Designing a minibinder for a Helicobacter GTP cyclohydrolase 1 type 2 homolog

The target, which may be one domain of the full protein: MDTIQHLYNLCDFNSPFNTQESWDNSGLNIGSYTQDFEQIYLALELNWQIAHTMSPNSVILTHHPLFFKSIKNFDFTSYPANLASILIAKKCALIAMHTNFDKSHLNEFFTQKILGFEDFKQDGLMCWGEIASRPLESLVLELKAKLKLKYLRMSQTSEQVSKIFVICGSGFSQIATIAKIAPNDGLLISGDLKYHDAMIAKTLGLNLLEIPHYESEKYFTQIFDSILKNAGCQAIIADSKNPITYL

The 68-residue starting binder: SAIEAAARREADALSREDYDHHPMGALLPPDASPGERRRFFRQMYDGVLAVLREMAAREEIRRQLRAL

The site combines target loops, around I30 to S32 and F67 to F76, with a helical stretch from S85 to K90. The binder's second helix and following loop lie against the loops, while its third helix runs from target K72 to K90. Every structure here is computed, as is each verdict on whether binding rises, falls or holds. Each round applies its swaps to the incumbent, the best binder so far.

1. What are D to E at position 12, G to A at 47 and A to E at 57 likely to do to binding? Likely diminish it, so the starting design stays. In the third helix, the added methyl at 47 packs against target F74 and F76, but binder D46 loses F76, perhaps through crowding. Positions 12 and 57 make no lasting contact before or after.

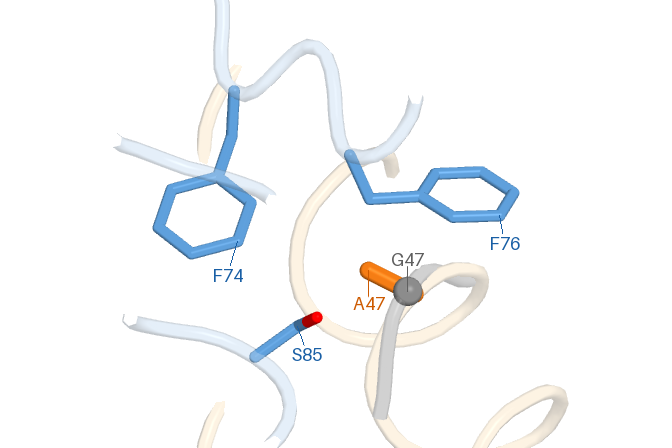
G to A at 47 near target F74, F76 and S85, with the old side chain gray, the new one orange and target residues blue. Here and below, any dashes link polar atoms that lie close in one sampled model; the text counts only contacts that most of the models share.

2. Might L to T at position 27, Q to T at 43 and G to M at 47 make this a weaker binder? Yes, far weaker by prediction, and the swaps are dropped. The variant has no reliable placement, so only the old contacts offer clues. Binder L27 packs on target F67, and Q43 hydrogen-bonds to target N73 and the F74 backbone. Threonine may be too short for either job, and methionine too bulky at 47.

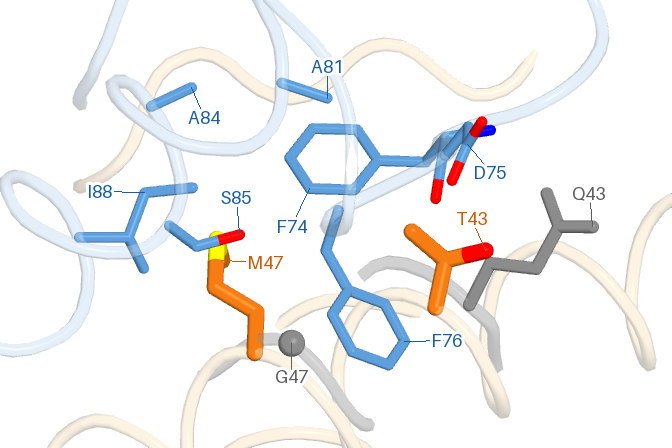
Q to T at 43 and G to M at 47, overlaid on the earlier pose, near target F74, F76 and S85.

3. Do D to N at position 18, P to S at 29 and R to Q at 42 bring stronger predicted binding? Yes, and this becomes the incumbent. Loop residue S29 trades packing on target S70 for a backbone hydrogen bond with target I71. The first helix also engages: N18, now uncharged, grazes target G31 and S32, and L14 packs on target I88. Position 42 stays out of contact. No swap can be credited alone.

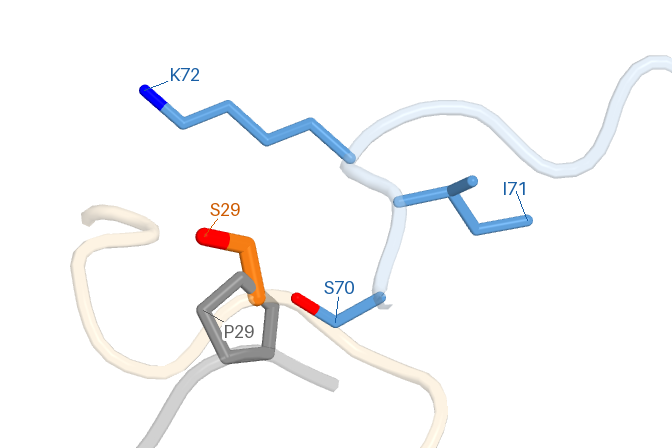
P to S at 29 beside target S70, I71 and K72.

4. How would binding shift with L to F at position 14, P to I at 23 and L to I at 28? It would likely weaken, so the incumbent stands. Binder F14 keeps target I88 but loses A89 and K91, suggesting that leucine fits this helix surface better. Binder I23 gains a backbone hydrogen bond with target G31, yet its neighbor M24 loses target I30. Position 28 remains marginal.

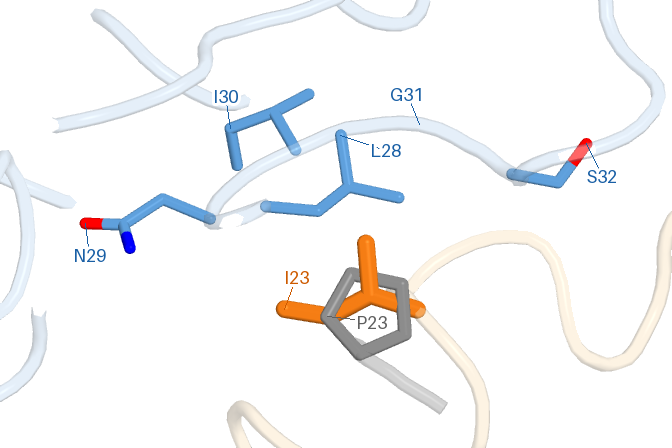
P to I at 23 along target L28 to S32.

5. What are Y to D at position 19 and L to M at 28 likely to do? Likely diminish binding sharply, and neither is kept. Position 19 loses a faint touch on target I88, position 28 still only skims the target loop, and binder L27 stops packing on target I71. These small changes do not explain so large a drop.

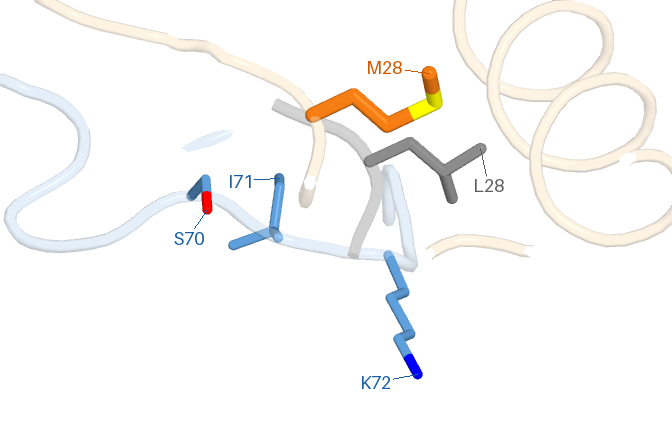
L to M at 28 near target S70, I71 and K72.

6. Would Y to F at position 19, H to G at 22 and A to L at 50 weaken binding? Not weaken; it is predicted to strengthen, and all are carried forward. In the third helix, L50 reaches target F76, a natural partner for leucine. Binder N18 now packs on target G31, and L27 gains a backbone hydrogen bond with target S70. These gains apparently outweigh G22 giving up target Y33 and the loss of salt bridges to target K72. Binder F19 makes no stable contact.

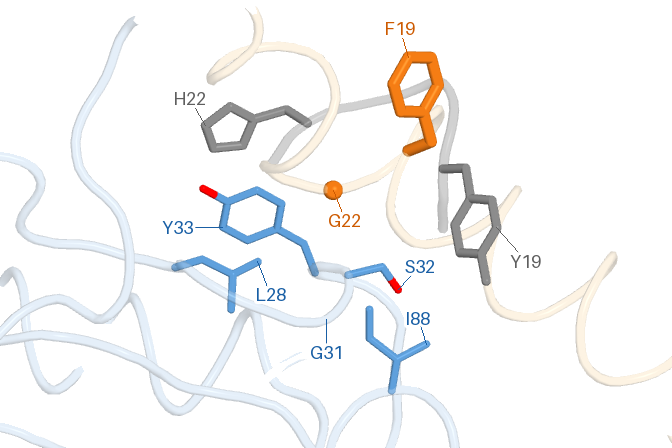
H to G at 22 and Y to F at 19, with target G31, S32, Y33 and I88.

7. Do P to Y at position 30, F to H at 40 and Q to M at 43 strengthen binding? No, predicted binding falls steeply, and the incumbent stays. No trustworthy pose emerges. Binder P30 only brushes target S70, but F40 covers target I71 to F74, a patch that may suit polar histidine poorly. Methionine also cannot reproduce the amide hydrogen bonds of binder Q43.

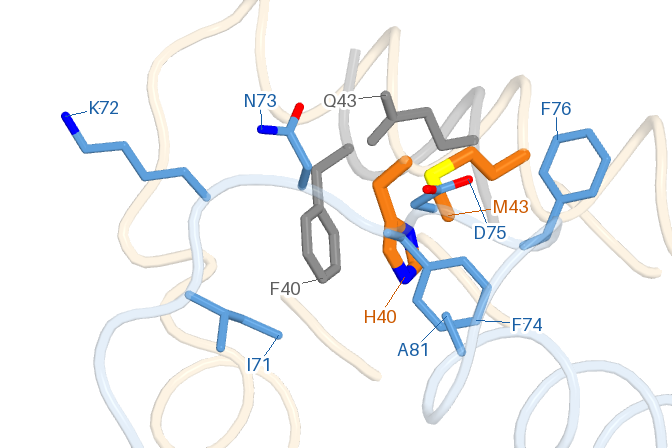
F to H at 40 and Q to M at 43, overlaid on the earlier pose, beside target I71 to F76.

8. How would binding shift with N to H at position 18, L to Q at 27 and Q to Y at 43? It would probably weaken greatly, so the variant is set aside. Binder H18 still packs but loses the hydrogen bond to the target G31 backbone. Polar Q27 keeps target F67 but loses I71 and the backbone pairing. Binder Y43 rests on target F74 without glutamine's hydrogen bonds. Packing alone seems a poor substitute for these bonds.

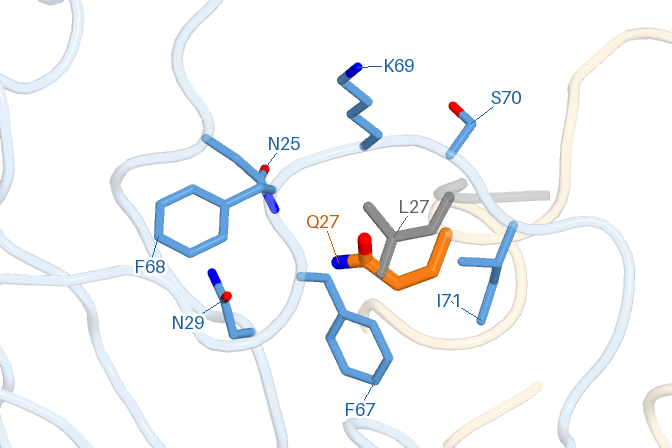
L to Q at 27 near target F67, S70 and I71.

9. What are S to P at position 29 and M to L at 44 likely to do? Likely enhance binding, giving a new incumbent. Serine by now only grazes the target loop, whereas proline packs on target S70 and K72 and may stiffen the binder's loop. Binder L44 keeps target F74, while M24 moves from target F74 to I88. Since both serine and proline arrive in improved designs, the choice at 29 may depend on the accompanying swaps.

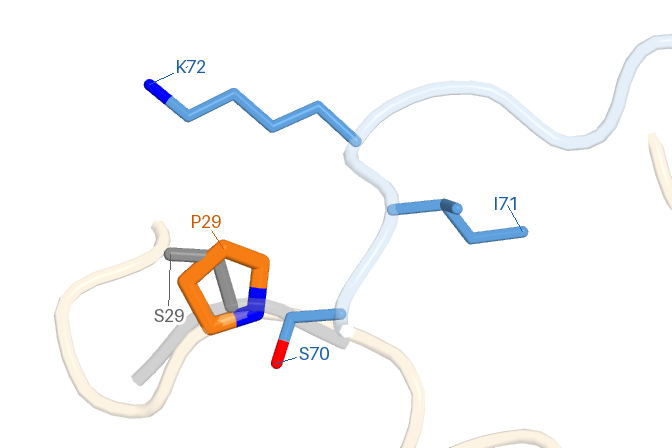
S to P at 29 beside target S70, I71 and K72.

10. Might E to T at position 36, F to M at 40 and L to M at 50 weaken binding? Yes, the prediction is weaker, and the incumbent holds. Uncharged T36 forfeits the salt bridge that the incumbent makes to target K72. Binder M40 touches only target F74, where the flat ring spanned I71 to F74. Binder M50 leaves target F76, though L44 picks it up, and Q43 loses its hydrogen bond to target N73.

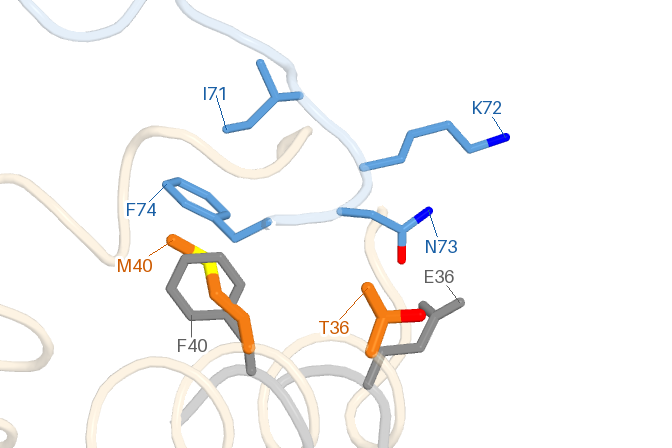
F to M at 40 and E to T at 36 beside target I71 to F74.

11. Do G to Y at position 22, M to L at 24 and A to Q at 26 strengthen binding? No, it is expected to weaken, and the swaps are discarded. In the second helix, M24 bridges target I30, F67 and I88, while leucine retains only F67, plausibly for lack of reach. Binder Y22 merely skims the target, and position 26 stays clear of it.

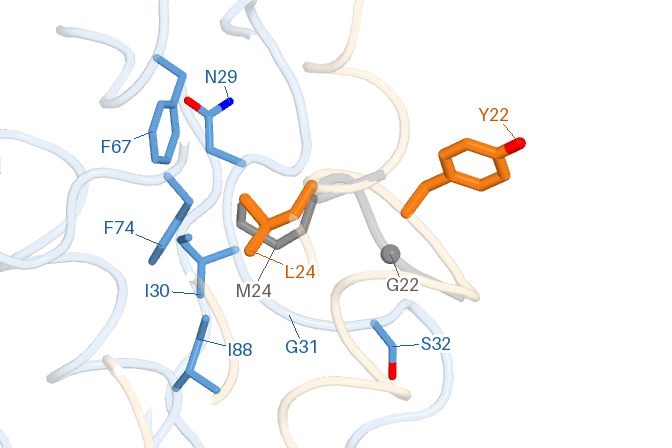
M to L at 24 and G to Y at 22, with target I30, G31, F67 and I88.

12. How would binding shift with N to H at position 18, L to D at 27 and G to M at 47? It would likely weaken drastically, leaving the incumbent in place. The variant cannot be positioned with confidence. Aspartate would put a charge against hydrophobic target F67 and I71, a plausible penalty. However, the other swaps also appear in earlier steep declines, so the cause is unresolved.

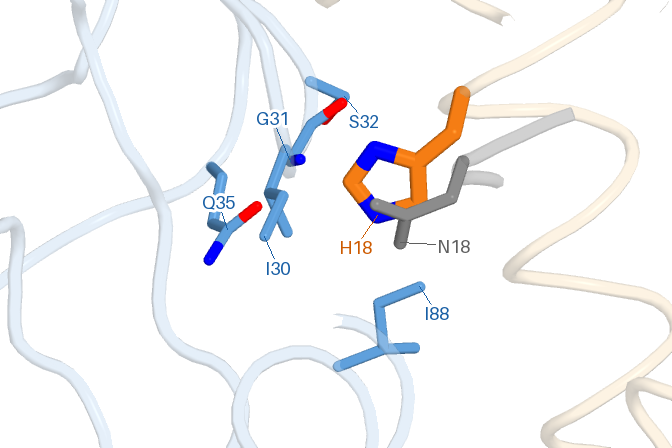
N to H at 18, overlaid on the earlier pose, near target G31, S32 and I88.

13. What are P to L at position 29 and L to M at 52 likely to do? Likely diminish binding, so neither is adopted. Position 52 packs on target A89 either way, but L29 loses target S70. The backbone hydrogen bond with target I71 passes from binder L27 to binder L28, and binder P23 and M24 lose target I30, suggesting that this segment has slipped.

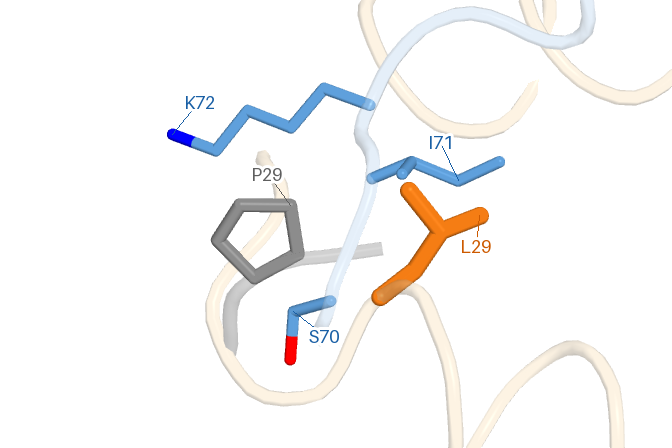
P to L at 29 beside target S70, I71 and K72.

14. Would E to R at position 10, E to N at 17 and L to A at 27 weaken binding? Yes, greatly in the model, and the incumbent remains. In the first helix, R10 gains packing and a hydrogen bond to the target A89 backbone, but replaces a salt bridge to target K91 with like charges side by side. Binder N17 loses hydrogen bonds to target S32 and T34. Binder A27 preserves the backbone bond with target I71 but seems too small to pack on it.

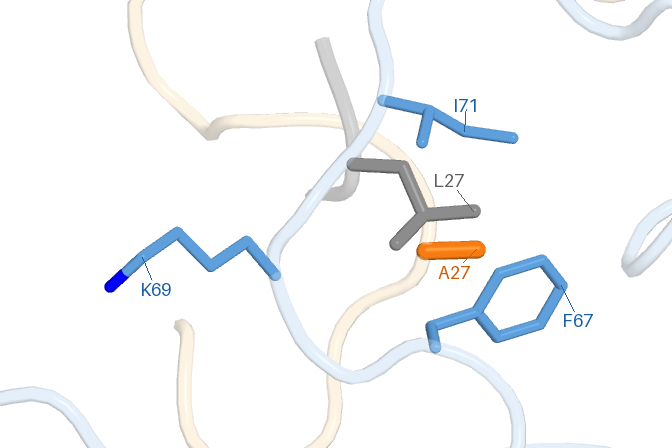
L to A at 27 near target F67, K69 and I71.

15. Do F to E at position 40 and L to V at 44 strengthen binding? No, predicted binding is far weaker, and both are dropped. Binder E40 hydrogen-bonds to the target F74 backbone but packs only on N73, while the shorter V44 shifts from target F74 to F76. Both leave the F74 ring, and a polar bond apparently cannot replace that hydrophobic cover.

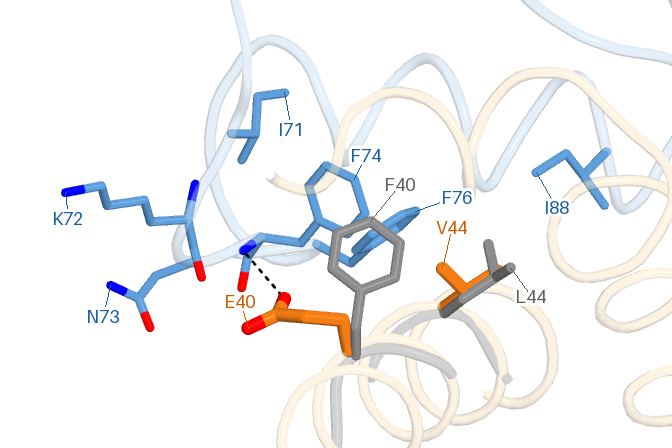
F to E at 40 and L to V at 44 near target I71, F74 and F76.

The best design comes from round 9, builds on rounds 3 and 6, and is predicted to bind far better than the start, with a confidently modelled interface: SAIEAAARREADALSRENFDHGPMGALLPPDASPGERRRFFQQLYDGVLLVLREMAAREEIRRQLRAL

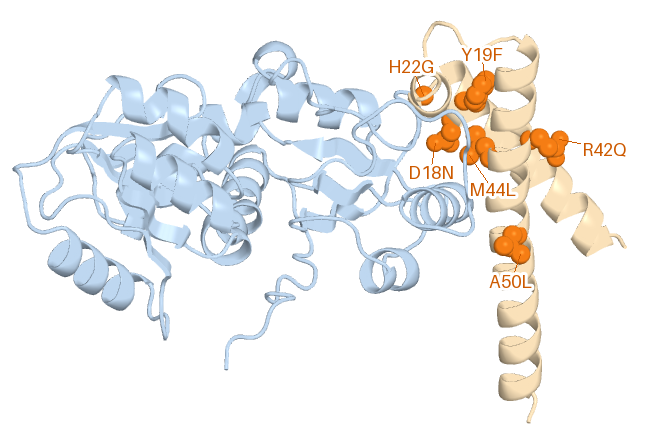
The final complex, with the target pale blue, the binder pale orange and side chains that differ from the start as orange spheres.

The predictions favor a hydrophobic center, though every round combines swaps, so individual preferences are inferred. Binder L27 packs on target F67 and I71, the aromatic F40 covers I71 to F74, L44 meets F74, and the long M24 links I30, F67 and I88. Binder L50 reaches target F76, P29 fits the target loop at S70 and K72, and L14, V48, V51, L52 and M55 line the target helix.

Around that center, the predictions favor matched polar groups: amides at binder 43 and 18 for target N73 and the F74 and G31 backbones, glutamates at 10 and 36 for target K91 and K72, and another at 17 for target S32 and T34. They disfavor designs with small or polar residues at 27, replacements for F40 or Q43, anything larger than glycine at 47, aspartate at 19, or a positive charge facing target K91.